The binder covers an extended strand near the N-terminus of its target, along with a neighbouring patch of helix, loops and sheet. The target is the thiosulfate sulfurtransferase GlpE from Thermodesulfobacteriota, and the binder is a 64-residue minibinder with three strands and a helix.

Target sequence: MAMQSCPHRIFILNVRHVGEGMNATITPQELQDMLAANTATVCDVRRLADYEADPRTIPGAAWHDPDQVDEWAAQLPKDKPVAIYCVRGGSVSKSVQAALGQKGFDVQYVEGGLAAWDEAHK

Starting binder: SYYIIDIMVELEGGRYLYIYIRYRPREGRYRAYRYFEKDMERYRERYEDYVRRVTELVLRELFQ

Computed backbone of the complex, before any changes:
């Protein structure tokens, strides 16, 4: 039997398409998969008042002030994509995503924000 | 728009290398993010060219 041998086994675990405007977001399940595989830097970008009212974060996330993106983005590793979230995935997430995108990061935000994450993890 | 592809490579001694690829076909560009199990971080530079070759093989097989 003639076989093309490969010195290592390569497994394609997941293939997803992320389209502009339609796939700027990720679902809570997609974020969970990224956390389990340790394939993303996760940033909580809720406004300070919202963070202080409920300082709990998605596991592995660090809070970063959405009004200070220039400062903290310089400290983020460039070797992972970035997932961000705010309370509900609205204007704050969209603004931070745009700012990080202009700095060269691969960025998605959680659809429905922390609220949707909490619903998925009841 | 782009694709996200997660790869696991089974290496010698029951060890694994994970590659996370963001591929932008319209631009013909990709970034491959890699991570190692804790005891393999010291081999990071040794595998850099290998990660590139595996990524290009996978992209060729998936997207031609």
């Amino acid at each position: 039997m003639a076989m093309q041998s490969c010195p290592h086994r390569i497994f394609i675990l997941n293939v997803r398409h992320v389209g502009e405007g339609m796939n700027a977001t990720i679902t809570p399940q997609e974020l969970q998969d990224m956390l389990a595989a340790n394939t993303a830097t996760v940033c909580d970008v809720r406004r300070l008042a919202d963070y202080e009212a409920d300082p709990r974060t998605i596991p592995g996330a660090a809070w970063h002030d959405p009004d200070q993106v220039d400062e903290w983005a310089a400290q983020l590793p460039k070797d992972k994509p970035v997932a961000i979230y705010c309370v509900r995935g609205g204007s704050v997430s969209k603004s931070v995503q745009a700012a990080l995108g202009q700095k060269g990061f691969d960025v998605q935000y959680v659809e429905g924000g922390l609220a949707a994450w909490d619903e998925a993890h009841k | 728009s782009y694709y996200i592809i997660d790869i696991m490579v089974e290496l010698e001694g029951g060890r694994y290398l994970y590659i996370y690829i963001r591929y932008r076909p319209r631009e013909g560009r990709y970034r491959a993010y890699r991570y190692f199990e804790k005891d393999m971080e010291r081999y990071r530079e040794r595998y850099e060219d290998y990660v590139r070759r595996v990524t290009e093989l996978v992209l060729r097989e998936l997207f031609q």

All structures and binding effects here are computed rather than measured, and may be mistaken. Substitutions are always in the binder, and each mutant is built on and compared with the reference, the best design so far.

In Asp6Asn/Thr55Ile/Glu61Arg, only Asp6 starts at the interface, pairing its backbone with target Leu13 and Asn14. The prediction flags an affinity gain, and this mutant becomes the reference. Asn6 keeps the pairing and adds a hydrogen bond to target Asn14. That may explain the gain, though the two helix substitutions could contribute indirectly.

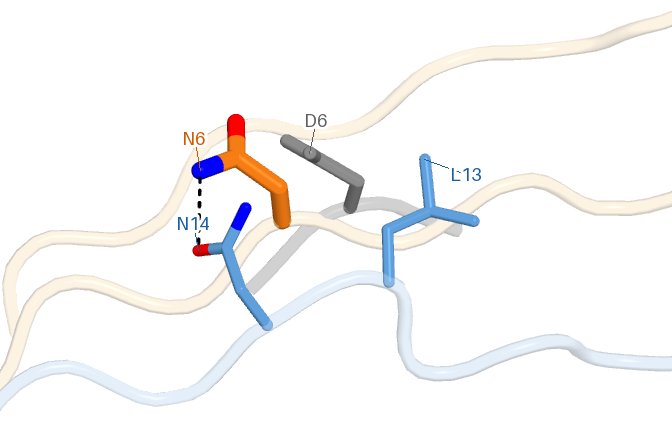
Asp6Asn beside target Leu13 and Asn14, with the old side chain gray, the new one orange and target residues blue. Only one of the repeated predictions is pictured each time, with dashes for its possible hydrogen bonds; the description keeps to bonds found in a majority of the models.

Ile5Trp/Arg31Ala changes first-strand Ile5, which rests on target Val15, and third-strand Arg31, which bonds to the target's Gly104 backbone and Asp106 carboxylate. The mutant is predicted to be a far worse binder than the reference. It cannot be placed reliably on the target, so crowding by tryptophan and a lost salt bridge are only guesses.

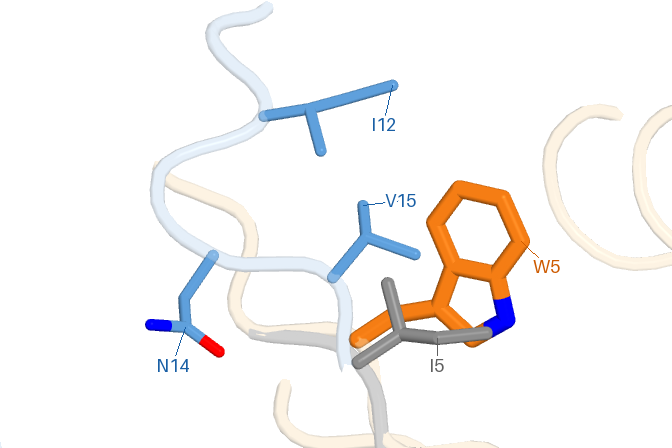
Ile5Trp beside target Ile12, Asn14 and Val15.

Leu11Lys/Tyr50Thr/Leu62Ser replaces two residues touching target His8, plus Leu62, which covers target Ile12 and Val15. In the modelled complex, the change reduces affinity. Lys11 still meets His8, but Thr50 loses contact and Ser62 only grazes Ile12, suggesting that these small polar helix residues fall short of the target.

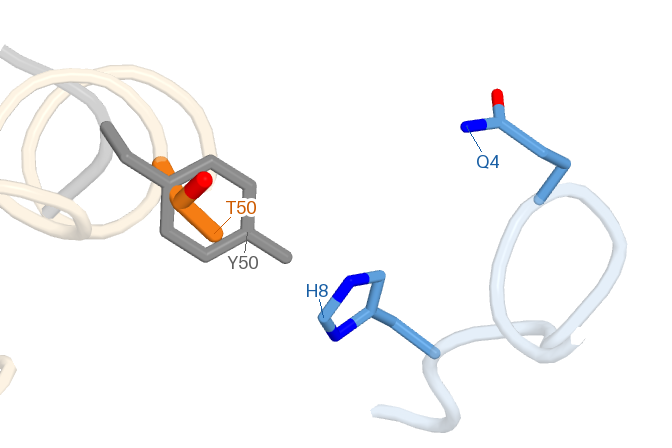
Tyr50Thr with target Gln4 and His8.

Ser1Thr/Leu11Val alters the binder's N-terminal contact with target Gly19 and Glu20, and its leucine against target His8. Given these substitutions, binding is expected to diminish. Thr1 makes only glancing contact and Val11 holds none steadily, perhaps because valine is a carbon shorter.

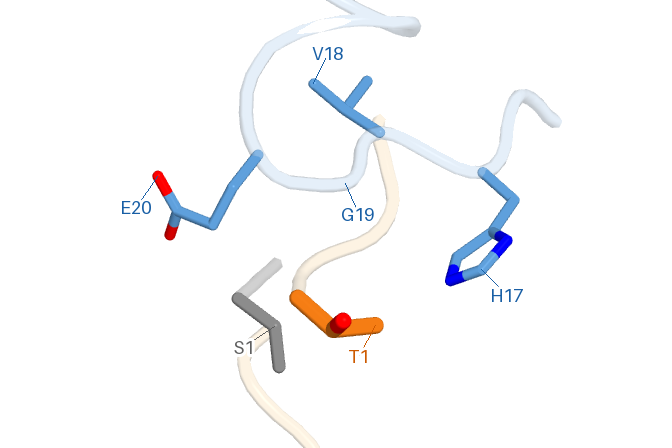
Ser1Thr beside target His17 through Glu20.

Val9Ile/Leu11Val/Arg31Ala changes Val9, against target His8 and Ile10, along with Leu11 on His8 and the arginine paired with target Asp106. This binder underperforms the reference in predicted binding. The pose shifts, Ile9 and Val11 only brush the target, and Ala31 offers no salt bridge. Any of these could matter.

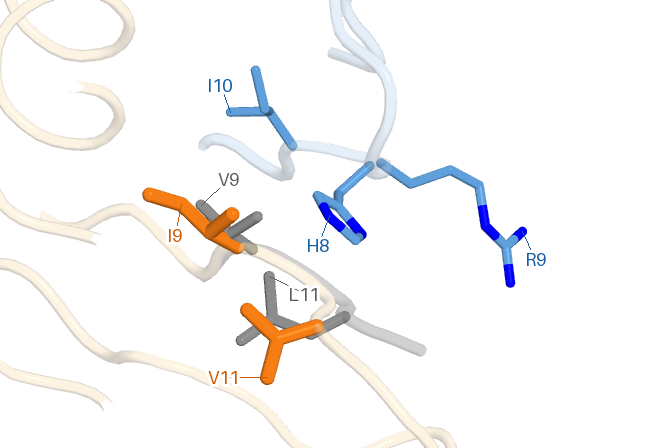
Val9Ile and Leu11Val near target His8, Arg9 and Ile10, with the old binder overlaid on the new pose.

Leu11Asp/Tyr50Gln replaces the strand leucine and helix tyrosine that lie against target His8. The upshot is weaker predicted binding. Gln50 retains a hydrogen bond to the histidine, but neither new residue sits snugly against it, so nonpolar contact with the ring probably counts too.

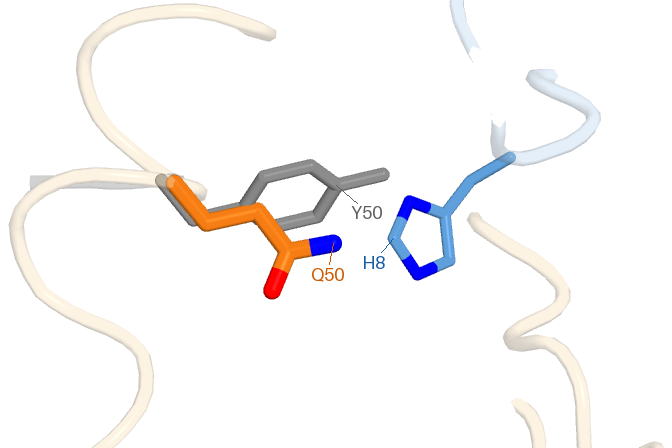
Tyr50Gln at target His8, with the old binder overlaid on the new pose.

Arg31Lys/Tyr47Lys exchanges the arginine that reaches target Gly104 and Asp106, and a helix tyrosine with no lasting target contact. The prediction flags a large affinity gain, and both substitutions enter the reference. Lys31 keeps the Asp106 salt bridge without the Gly104 hydrogen bond, while Lys47 stays off the interface. The contacts do not explain the gain.

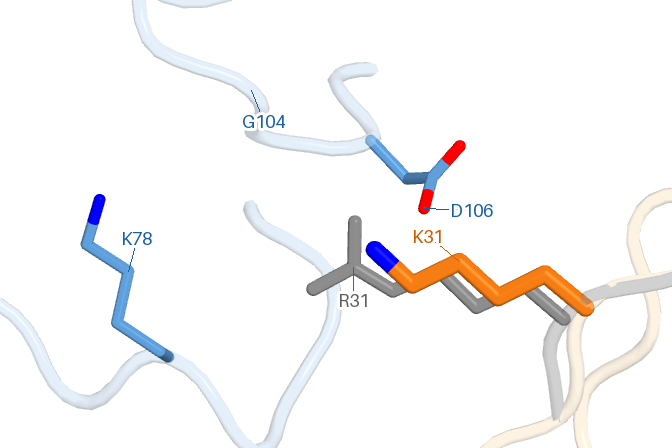
Arg31Lys among target Lys78, Gly104 and Asp106.

Tyr16Pro/Arg34Pro/Asp49Asn affects the second strand, third strand and helix, at sites that do not engage the target. The mutant is modelled as a much poorer binder than the reference. The new residues make no steady contact either. Proline lacks a backbone amide hydrogen, so two of them plausibly weaken the binder's sheet.

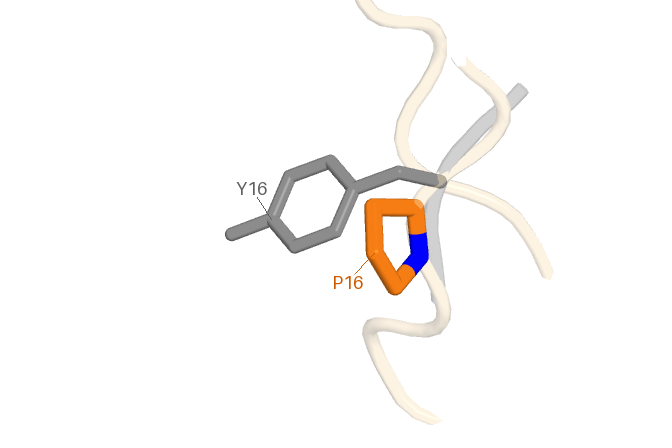
Tyr16Pro, with no target residue near enough to draw.

Glu10Leu/Tyr35Ala/Asp39Gly replaces a glutamate salt-bridged to target Arg9, a third-strand tyrosine on target Thr39, and a loop residue outside the interface. For the complex, this sharply lowers computed affinity. Leu10 keeps its backbone pairing and meets target Phe11, and Ala35 still touches Thr39. The missing charge pair and aromatic ring are both likely costs.

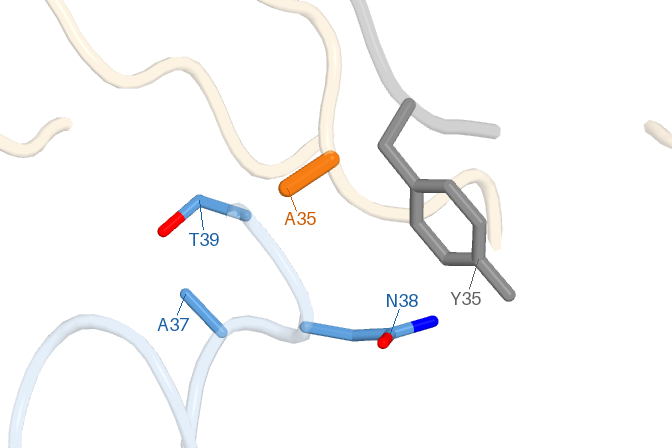
Tyr35Ala beside target Ala37, Asn38 and Thr39.

Tyr18His/Lys47Asp changes a second-strand tyrosine lying on target Ala37 and Thr39, and reverses a helix charge outside the interface. Binding is expected to be greatly diminished. His18 holds neither contact, possibly because its ring is smaller and more polar. Asp47 has no steady partner, though its charge may matter.

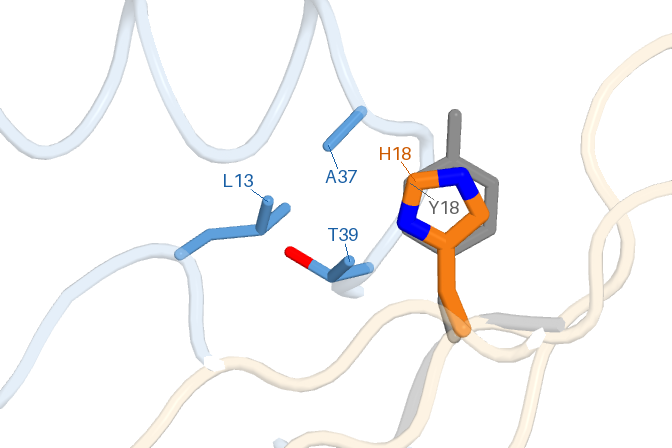
Tyr18His with target Leu13, Ala37 and Thr39.

In Ile4Tyr/Met8Leu/Lys31Glu, the isoleucine starts on target Gln108, the methionine on target Phe11 and Leu13, and the lysine on target Asp106. This binder falls far short of the reference in predicted binding. The pose shifts, with Tyr4 meeting target Val18, Ala98 and Gly101, while Leu8 keeps the old partners. Glu31 loses the salt bridge and may be repelled by Asp106.

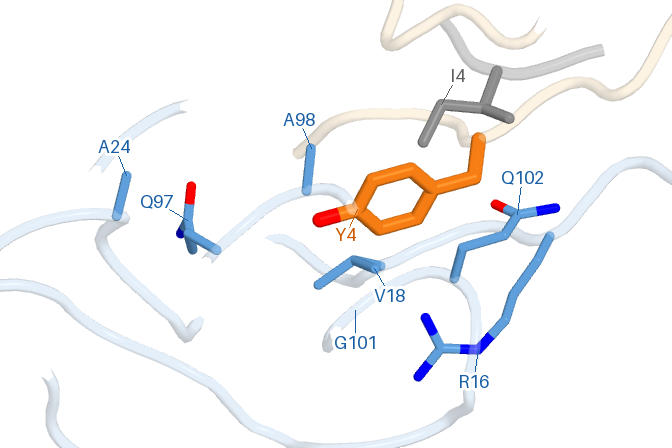
Ile4Tyr among target residues including Arg16, Val18, Ala98 and Gly101.

Glu10Lys/Glu12Gln/Tyr20His alters, respectively, a salt bridge to target Arg9, a hydrogen bond to target His8, and a ring against target Met34 and Pro81. It comes down to much weaker predicted binding. Lys10 keeps only its backbone bond, and the other two hardly reach their partners. A positive charge beside Arg9 probably adds to the loss.

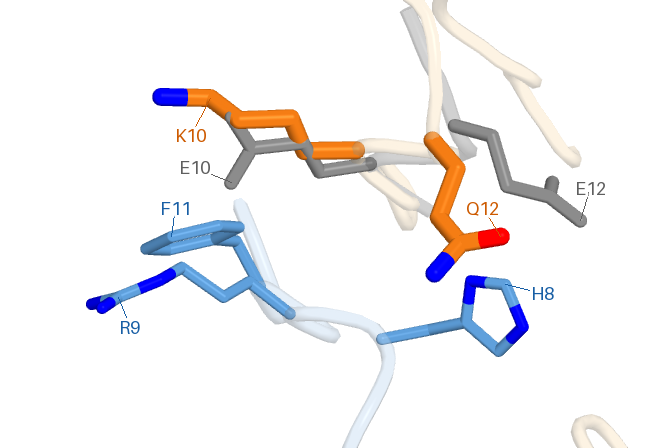
Glu10Lys and Glu12Gln beside target His8, Arg9 and Phe11.

Tyr16Pro/Lys31Arg combines a strand site away from the target with the lysine paired to target Asp106. The prediction flags a large affinity loss. Neither new residue makes a steady contact, so the lost salt bridge and a proline-distorted strand are both candidate causes.

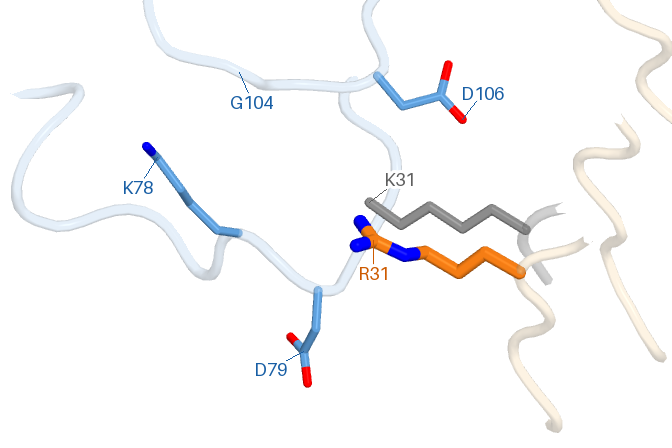
Lys31Arg with target Lys78, Asp79, Gly104 and Asp106.

Val54Ala/Leu57Met changes the helix where Val54 presses on target Ile10 and Leu57 skims target Cys6 and Ile10. The mutant is computed to be a far worse binder than the reference. Ala54 still touches Ile10 and Met57 grazes it, but binder Val9 and Leu11 lose target His8. A smaller residue at 54 may loosen the packing around this strand.

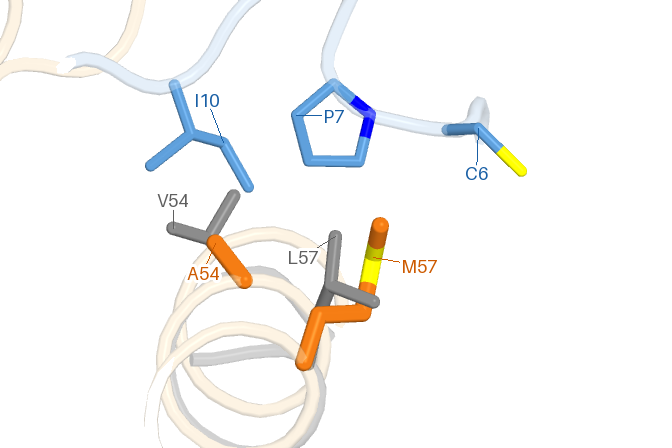
Val54Ala and Leu57Met near target Cys6, Pro7 and Ile10.

Lys31Arg/Arg34Pro replaces two third-strand residues, of which only the lysine engages the target, at Asp106. In the modelled complex, the change strongly reduces affinity. Arg31 scarcely reaches Asp106, and binder Tyr50 no longer lies against target His8. Pro34, still off the interface, may disturb the sheet.

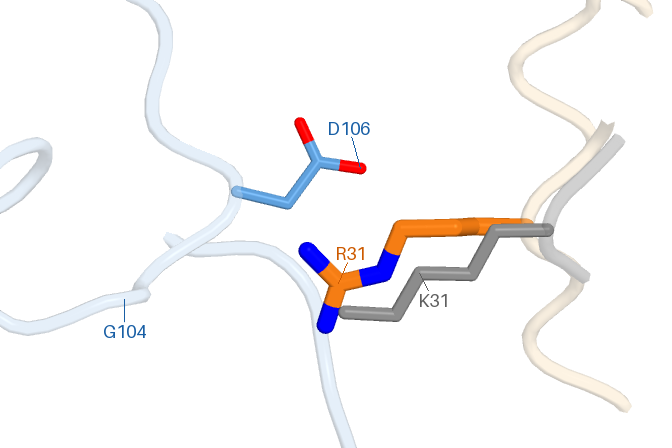
Lys31Arg beside target Gly104 and Asp106.

Lys31Arg/Tyr35Ala changes the partners of target Asp106 and Thr39. Given this pair, binding is expected to drop steeply. Arg31 touches Asp106 without a salt bridge, Ala35 makes only faint contact, and binder Tyr18 also loses Thr39. Both patches appear to suffer.

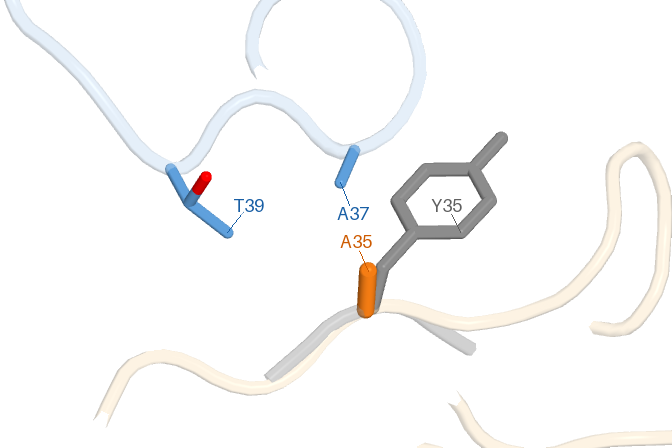
Tyr35Ala near target Ala37 and Thr39, with the old binder overlaid on the new pose.

Tyr16Pro/Tyr35Ala replaces one tyrosine clear of the target and another on target Thr39. This binder trails the reference by a wide margin in predicted binding. Ala35 meets target Asn38 instead, while binder Tyr18 loses Thr39 and binder Lys31 its salt bridge, suggesting a disturbance across the sheet.

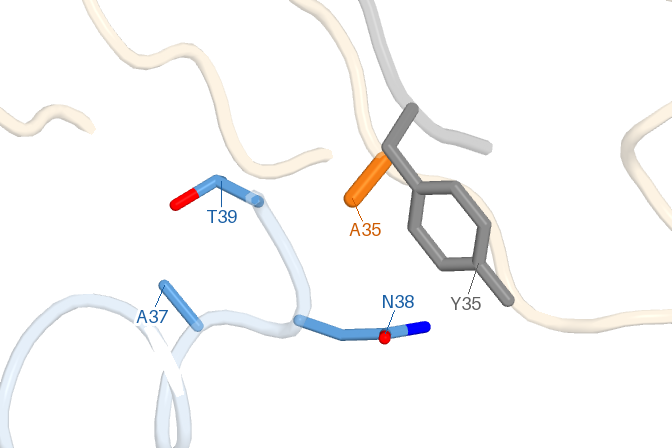
Tyr35Ala with target Ala37, Asn38 and Thr39.

Lys31Arg/Glu45Arg changes the lysine on target Asp106 and a helix glutamate outside the interface. The result is far weaker predicted binding. Arg31 bonds to both target Gly104 and Asp106, and Arg45 has no steady partner, so the contacts leave this unexplained. Every return to Arg31 fares poorly, which hints that lysine is preferred, but none tests it alone.

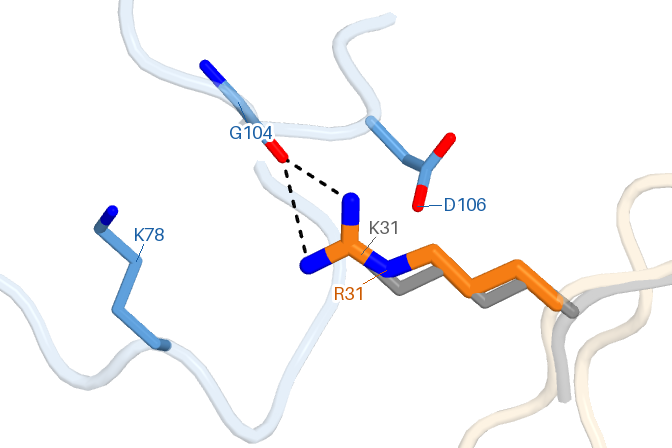
Lys31Arg among target Lys78, Gly104 and Asp106.

The best design overall carries Asp6Asn/Arg31Lys/Tyr47Lys/Thr55Ile/Glu61Arg. It has a confidently modelled interface and is predicted to bind far better than the starting binder.

Final sequence: SYYIINIMVELEGGRYLYIYIRYRPREGRYKAYRYFEKDMERYRERKEDYVRRVIELVLRRLFQ

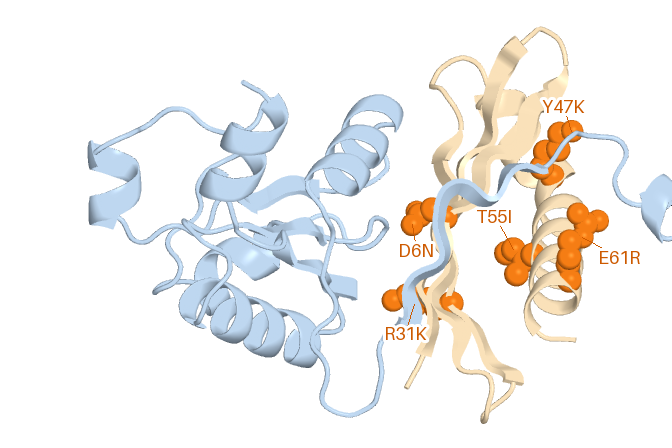
The final complex, with the target pale blue, the binder pale orange and side chains that differ from the start as orange spheres.

The predictions favor a binder whose first strand pairs with the target backbone from Arg9 to Val18, through binder positions 2, 4, 6, 8 and 10. Along it, they favor an amide at 6 for target Asn14 and an acid at 10 for target Arg9. Binder Leu11, Glu12 and Tyr50 give target His8 both packing and hydrogen bonds, while nonpolar helix residues at 54, 58 and 62 cover target Ile10, Ile12 and Val15.

On the neighbouring patch, the favored binder has tyrosines at 18, 20, 33 and 35 over target Met34, Ala37, Thr39 and Pro81, and sets its own Arg22 and Lys31 against target Asp106. Because the substitutions come in groups, these individual preferences remain inferences. The predictions argue against prolines in the strands, smaller side chains at the packing sites, and like charges facing target Arg9 or Asp106.